Scientist: The starting design is a nanobody against a C-type lysozyme inhibitor domain-containing protein from Betaproteobacteria.

The target is: MKKTVLSLLAFALAACASVPEGMQKETPMNRVHYRCASGEQIEVRYFPLQGVAVLVREGRTLELQQQVSASGFWYSNGPTSLRGKGQQLTLEIGRMVPIQCEASDD

The nanobody is: EVQLVESGGGLVQAGESLRLSCAASGSISSMTMVGWYRQPPGKQREGVAAIDSDGSTGYAESVKGRFAISKANAKNTVYLQMNSLRPEDTAVYYCKVWKGSQGYWGQGTQVTVSS

Predicted complex (target, then binder):
């Protein structure tokens, strides 16, 4: 019952492309585009008041929770982490070699 | 380099109002987000209010209906109107601005609310 609601919210992310405009207007967002050393471009949407970052990569979105960091920022869901400071972002996914990215002015 | 200076803090009684100002050395119209954080005694710094470049505003649940964020781009200034203040609002208040991924903090202003 209560935990089933959390599962439905996960499926609601797939439906968010279709709609609740009022919820989005009440949530300030800082959008940053990055160019990565691999040649890949990614987008991160930061929601600082909610302590959430949304990684947009390869047509998929992934929600990450803010972690305590002495310097810069750190967001993670366990297997995936974003760490950064200033214009720099390190993307860590599981066992893969970390991907270094830099914010683009685009 | 953006420098930020907060002002307007002080000692007030519960139920009173204060207006905080944050003067920026750079153009605040070029910022992707501006906002206020606070650090209560012995606690971690927490977000209070923000306004993004599209004009969307957001507030921590504990301050909704009592606090209002605004900005005056022509004056390069961000404001926090704080009404119906409570002792729990006692904290150092910090202004923050974002320019893309780059964030800039002020030095903070003390707000103390006595009962």
């Amino acid at each position: 019952m209560k935990k089933t609601v959390l599962s439905l919210l996960a499926f609601a992310l797939a439906a968010c492309a279709s709609v609740p405009e009022g919820m989005q207007k009440e949530t300030p967002m800082n959008r940053v585009h990055y160019r990565c050393a691999s040649g890949e471009q990614i987008e991160v949407r930061y929601f600082p008041l909610q302590g959430v970052a949304v990684l947009v990569r390869e047509g998929r979105t992934l929600e990450l929770q803010q972690q305590v960091s002495a310097s810069g920022f750190w967001y993670s869901n366990g297997p995936t982490s974003l760490r950064g400071k200033g214009q720099q972002l390190t993307l860590e996914i599981g066992r893969m070699v970390p991907i270094q990215c830099e914010a683009s002015d685009d | 380099e953006v420098q930020l200076v907060e002002s307007g803090g002080g000692l007030v009684q519960a139920g009173e109002s204060l207006r905080l100002s944050c003067a920026a050395s750079g153009s605040i119209s070029s910022m992707t987000m501006v906002g206020w954080y606070r650090q209560p005694p012995g606690k971690q710094r927490e977000g209070v209010a923000a306004i993004d470049s599209d004009g969307s505003t957001g507030y921590a649940e504990s301050v909704k209906g009592r606090f209002a964020i605004s900005k005056a781009n022509a004056k390069n200034t961000v404001y926090l109107q704080m009404n119906s203040l409570r002792p729990e609002d006692t904290a150092v208040y910090y202004c923050k601005v974002w320019k893309g991924s780059q964030g800039y903090w002020g030095q903070g202003t003390q707000v103390t609310v006595s009962s």

Numbering each chain sequentially, how does it sit?

Colleague: In CDR1, Thr32 hydrogen-bonds to target Asn30, and Met33 rests on target Pro28, Met29, Asn30 and Pro48. In CDR2, Ala50 meets target Pro28 and Leu49, while Asp52 and Ser56 hydrogen-bond to the backbones of target Met29 and Lys25. In CDR3, Trp98 lies against target Asn30 and Pro48, and Ser101 reaches target Val32 and Gly86. These structures and binding effects are predictions, not measurements, and may be mistaken.

Scientist: The first candidate is G100Y. The binder's Gly100 hydrogen-bonds through its backbone to target Asn30. What does a ring do there?

Colleague: It is predicted to be harmless, but is not kept. Tyrosine preserves the bond and touches target Val32, while binder Trp98 loses Asn30 and binder Ser101 loses Val32. The changes may cancel.

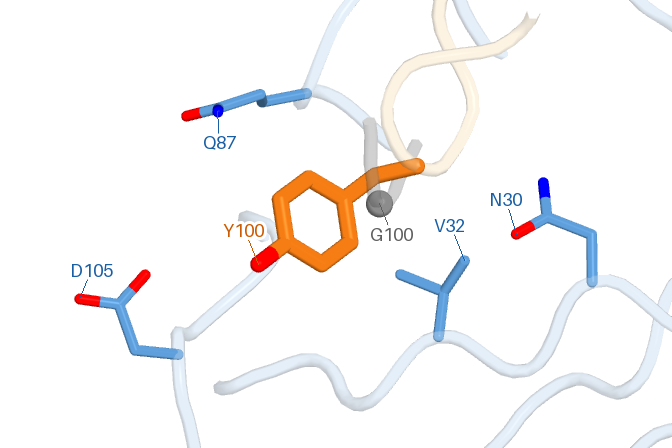
G100Y is shown near target Asn30 and Val32, with the old side chain gray, the new one orange and target residues blue. In every panel, a dashed line is a polar contact in that particular model; the discussion ignores those that don't recur across predictions.

Scientist: And G58A, in CDR2, where glycine only grazes target Glu26, Pro28 and Leu49?

Colleague: No real change in affinity is expected, so the parent, our best design so far, stays. The added methyl rests on target Pro28, apparently to little effect.

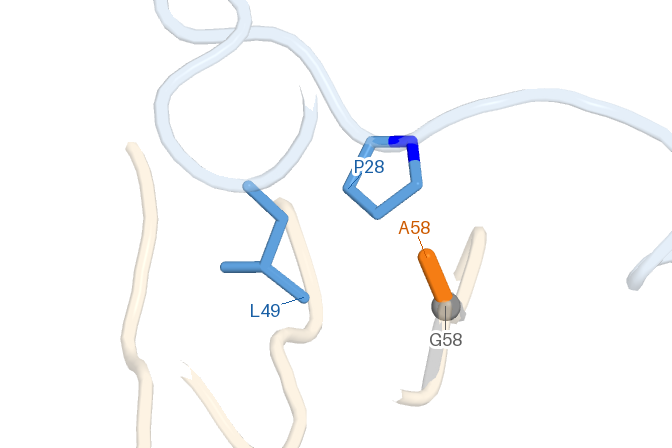
G58A is shown with target Pro28 and Leu49, the old binder overlaid on the new pose.

Scientist: What about G58Y, at that same lightly touching glycine?

Colleague: That is a large predicted loss. No reliable pose emerges, so there are no contacts to interpret, though the ring may simply lack room.

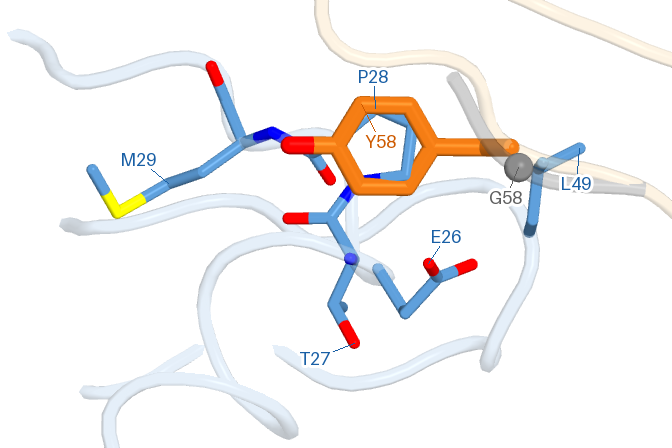
G58Y is overlaid on the earlier design's pose, near target Glu26, Pro28 and Leu49.

Scientist: A50L changes the CDR2 alanine lying against target Pro28 and Leu49. How does it fare?

Colleague: It is expected to enhance affinity and becomes the parent. Leucine keeps both contacts and reaches target Pro48, probably filling this nonpolar patch better, although binder Ser56 loses its hydrogen bond to target Lys25.

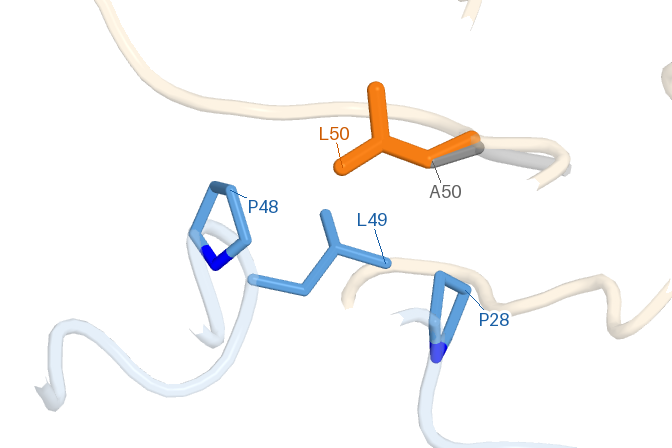
A50L is shown with target Pro28, Pro48 and Leu49.

Scientist: Now G58I, with glycine still skimming target Glu26, Pro28 and Leu49?

Colleague: It is predicted to be very harmful. Isoleucine meets target Pro28, Leu49 and Gln50, but the pose shifts. Binder Ser56 gains Pro28 while Leu50 loses it. The extra bulk seems to fit only by displacing the binder.

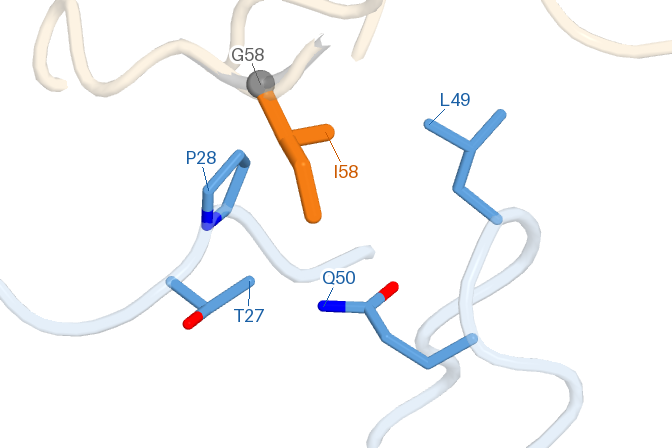
G58I is shown with target Pro28, Leu49 and Gln50, the old binder overlaid on the new pose.

Scientist: And G58T in place of that glycine?

Colleague: Another large predicted loss. Threonine touches target Pro28 and the binder moves. Its Ser53 and Ser101 find new partners, but Leu50 leaves target Pro48 and Ser101 leaves target Val32. Anything beyond alanine appears to crowd this spot.

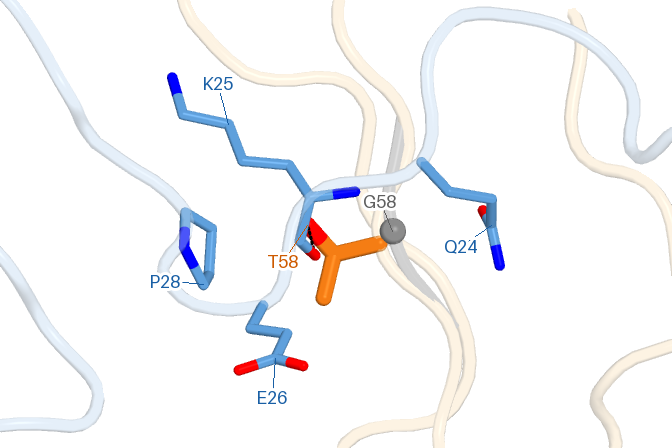
G58T is shown with target Glu26 and Pro28, the old binder overlaid on the new pose.

Scientist: In this parent, CDR2's Ser56 leans on target Lys25. What does S56T do?

Colleague: It is predicted to be helpful and is carried forward. Threonine lies along target Lys25, Glu26, Thr27 and Pro28. Its extra methyl probably lets it cover more of that loop.

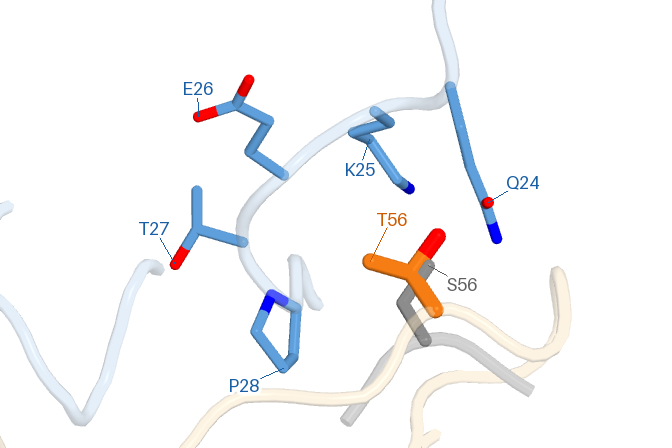
S56T is shown beside target Lys25, Glu26, Thr27 and Pro28.

Scientist: Then T56G, replacing the threonine along that stretch?

Colleague: This is expected to reduce affinity. Glycine only brushes target Pro28, which supports the idea that the side chain's packing matters.

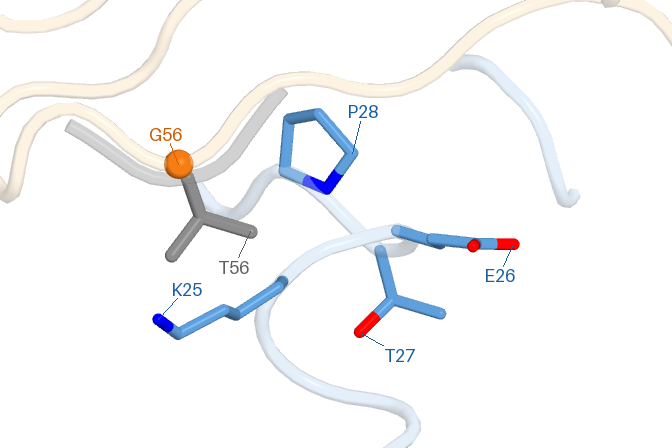
T56G is shown beside the target loop from Lys25 to Pro28.

Scientist: The next candidate combines S29A, T57L and G100Y. Binder Ser29, in CDR1, has no lasting contact, Thr57 grazes target Glu26 and Pro28, and Gly100 has its backbone bond to target Asn30.

Colleague: Together they give a predicted gain and form the new parent. Ala29 and Leu57 add no contacts. Tyr100 keeps the bond and rests on target Asp105, while binder Ser101 loses target Val32. G100Y alone was neutral in an earlier parent, so no single replacement can take the credit.

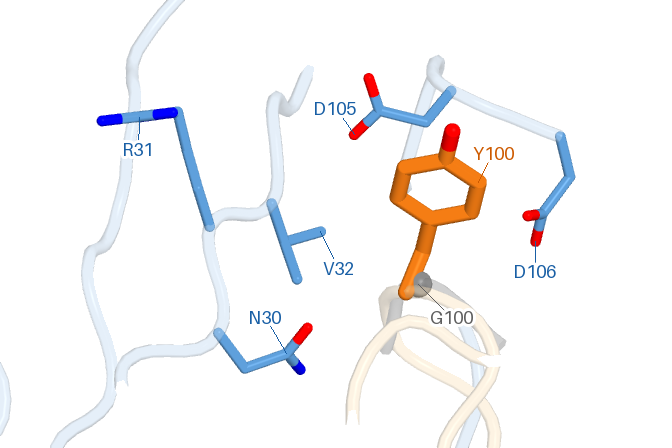
G100Y is shown with target Asn30, Val32 and Asp105.

Scientist: Binder Asp52 now forms a salt bridge with target Lys25, besides touching Pro28 and bonding to the Met29 backbone. What happens with D52G?

Colleague: Affinity is expected to drop sharply. Glycine hardly reaches target Pro28 or Met29. Binder Ser53 picks up hydrogen bonds to the backbones of target Met29 and Arg31, but these apparently cannot replace a carboxylate that both pairs with a charge and accepts a hydrogen bond.

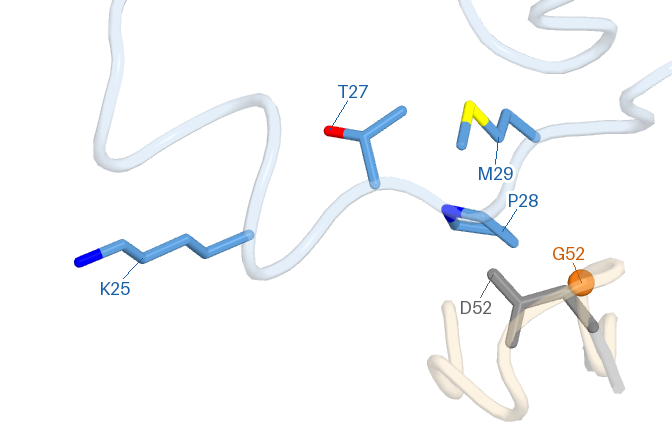
D52G is shown with target Lys25, Pro28 and Met29.

Scientist: Consider L57V, G58T and Y100F together. Binder Leu57 skims target Glu26 and Pro28, Gly58 skims Pro28 and Leu49, and Tyr100 contacts target Asn30 and Asp105.

Colleague: The combination is predicted to be very harmful. In a shifted pose, Val57 has no stable contact, Thr58 meets target Met23 and Glu26, and Phe100 keeps its Asn30 bond while meeting target Val32, Gln87 and Ala103. Despite other new contacts, binder Leu50 loses target Pro48, and Thr56 loses target Thr27 and Pro28. G58T is the likeliest cause given its earlier result, but the others may contribute.

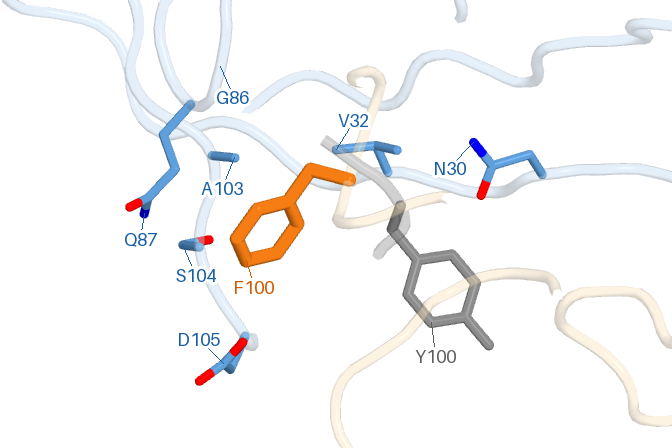
Y100F is shown with target Asn30, Val32, Gln87 and Ala103.

Scientist: How about Q102I, where CDR3's glutamine rests against target Gln87?

Colleague: It is predicted to be harmless, and the parent stays. Isoleucine makes the same contact, suggesting that the amide is not essential.

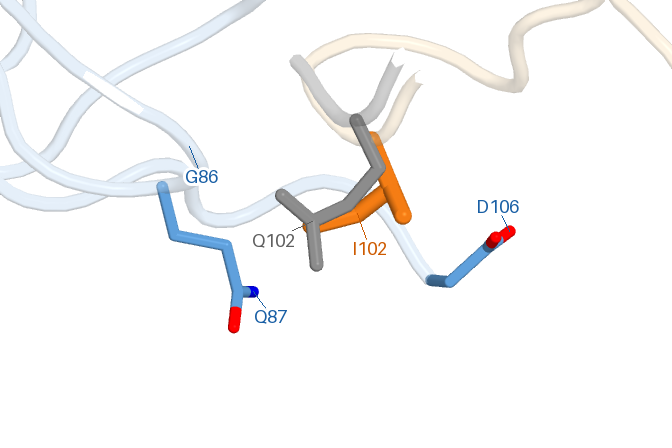
Q102I is shown with target Gly86 and Gln87.

Scientist: Next come M33I, D54Y and Y100W. Binder Met33 covers target Pro28, Met29, Asn30 and Pro48, CDR2's Asp54 forms a salt bridge with target Lys25, and Tyr100 contacts target Asn30 and Asp105.

Colleague: That set is a predicted loss. Ile33 keeps the same partners, Trp100 adds target Asp106, and binder Ser101 regains target Val32. Tyr54 gives up the salt bridge and only grazes target Met29 and Arg31. The missing charge pair is a plausible cause, though this candidate does not isolate it.

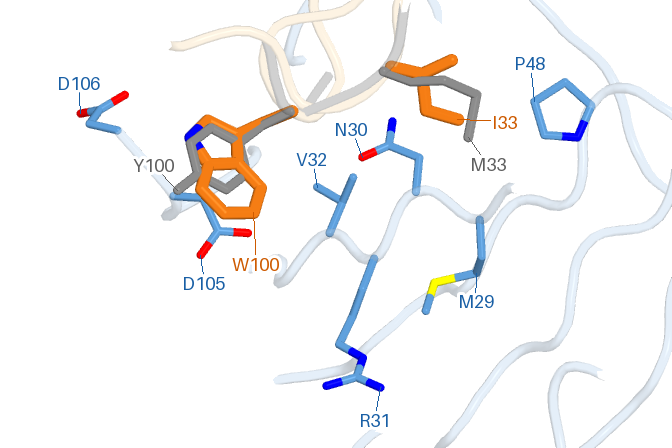
M33I and Y100W are shown with target Met29, Asn30, Pro48, Asp105 and Asp106.

Scientist: And Y59H, at a CDR2 tyrosine that just brushes target Leu49?

Colleague: Predicted affinity is about unchanged, and it is not adopted. Histidine is equally peripheral, which may explain why, although binder Trp98 loses target Pro48.

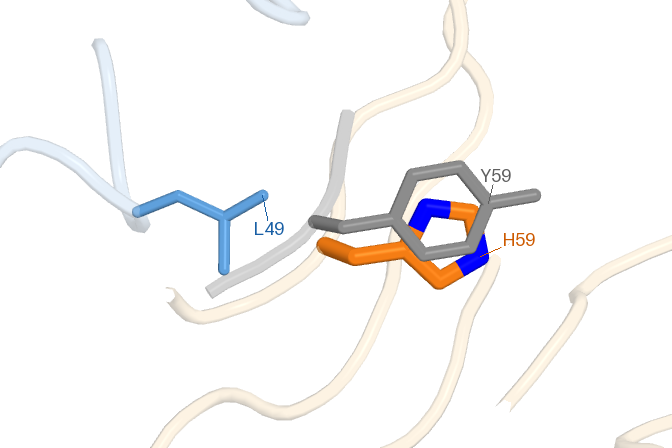
Y59H is shown beside target Leu49.

Scientist: What of L50A, D52S and Q102T? Binder Leu50 covers target Pro28, Pro48 and Leu49, Asp52 engages target Lys25, Pro28 and Met29, and Gln102 touches target Gln87.

Colleague: They are expected to reduce affinity greatly. Ala50 no longer reaches Pro48, Ser52 retains only Pro28, and Thr102 scarcely meets the target, though binder Ser101 regains target Val32. Earlier candidates implicate positions 50 and 52, but their shares cannot be separated.

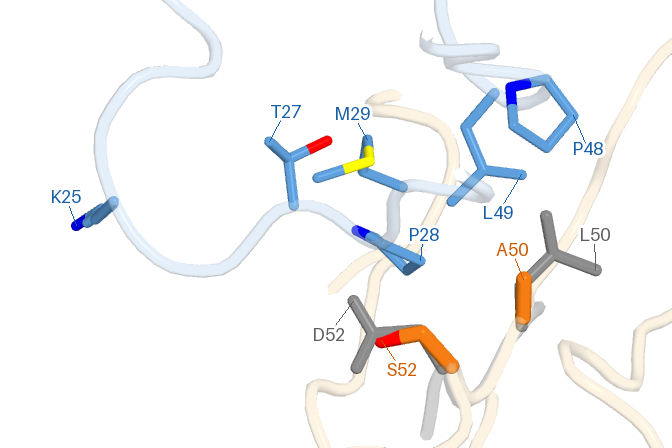
L50A and D52S are shown with target Lys25, Pro28, Met29, Pro48 and Leu49.

Scientist: What does L50N do to the leucine on target Pro28, Pro48 and Leu49?

Colleague: It is predicted to be harmful. Asparagine keeps Pro28 and Leu49 but misses Pro48, as alanine does. A polar amide probably also suits this nonpolar surface poorly.

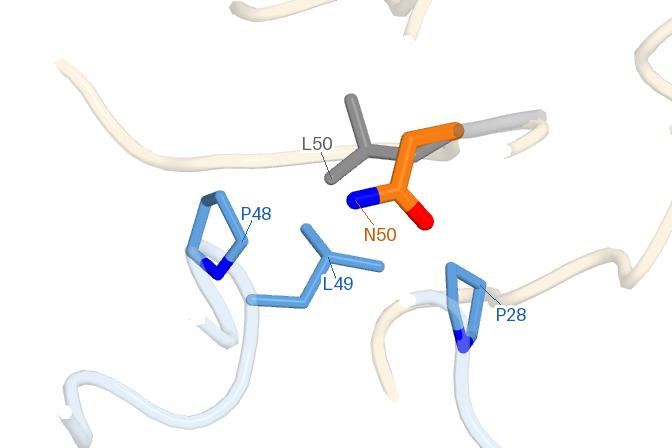
L50N is shown with target Pro28, Pro48 and Leu49.

Scientist: Binder Ser101 hydrogen-bonds to the backbone of target Gly86. What about S101T?

Colleague: A large loss is predicted. Threonine keeps that bond and adds packing on target Val32, so the contacts do not explain the result.

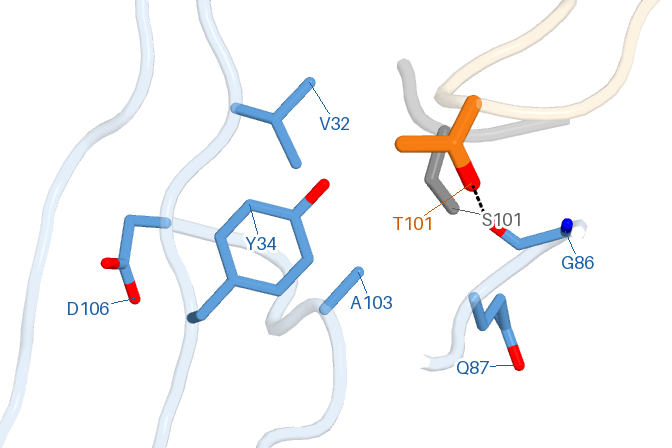
S101T is shown with target Val32 and Gly86.

Scientist: And D52V, replacing the aspartate that engages target Lys25, Pro28 and Met29?

Colleague: It is expected to reduce affinity severely. Valine keeps only Pro28. Although binder Ser101 regains target Val32, binder Thr32 loses its bond to target Asn30, and Met33 loses target Pro28 and Met29. The aspartate's polar bonds may help hold CDR1 against the target too.

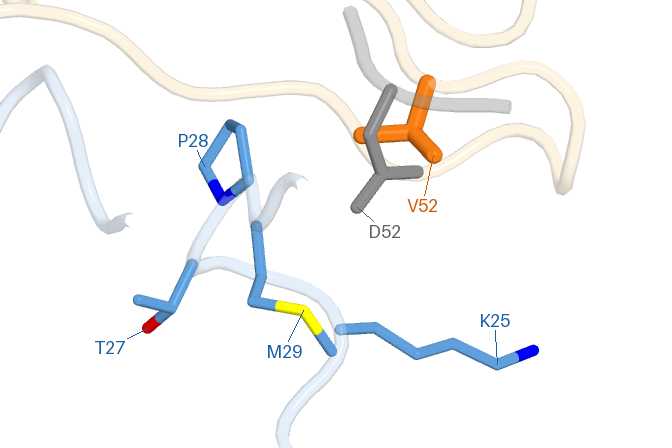
D52V is shown with target Lys25, Pro28 and Met29.

Scientist: Which design is best overall?

Colleague: The one carrying S29A, A50L, S56T, T57L and G100Y. It has a confidently modelled interface and a large predicted gain over the start.

Its sequence is: EVQLVESGGGLVQAGESLRLSCAASGSIASMTMVGWYRQPPGKQREGVALIDSDGTLGYAESVKGRFAISKANAKNTVYLQMNSLRPEDTAVYYCKVWKYSQGYWGQGTQVTVSS

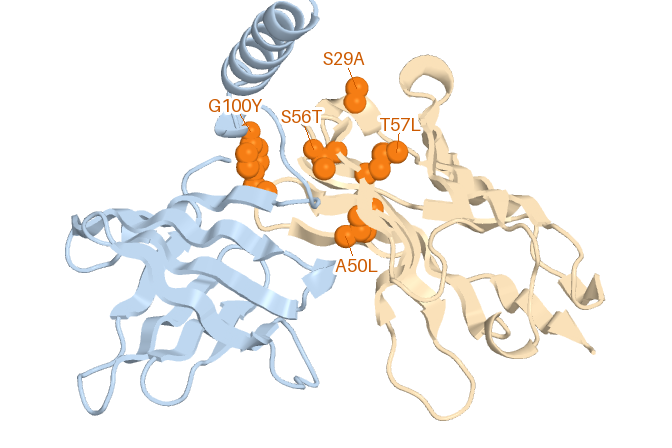
The final complex has the target in pale blue and the binder in pale orange, with side chains that differ from the start as orange spheres.

Scientist: So what does this target want from a binder?

Colleague: The predictions favor a close fit around target Lys25 to Asn30 and the neighboring Pro48 and Leu49. On the binder, that means a nonpolar leucine at 50, threonine at 56 along the target loop, and aspartate at 52 to pair with Lys25 and bond to the Met29 backbone. Asp54 also pairs with Lys25 and seems worth keeping, on weaker evidence. Thr32, Met33, Trp98 and the backbone at 100 surround target Asn30, though their individual worth is unsettled. Serine is preferred to threonine at 101, while 59 and 102 tolerate the single replacements tried.

The predictions argue against anything larger than alanine at 58, removing the carboxylate at 52, a small or polar residue at 50, and glycine at 56. Added contacts offer little promise when they displace the binder from those already in place.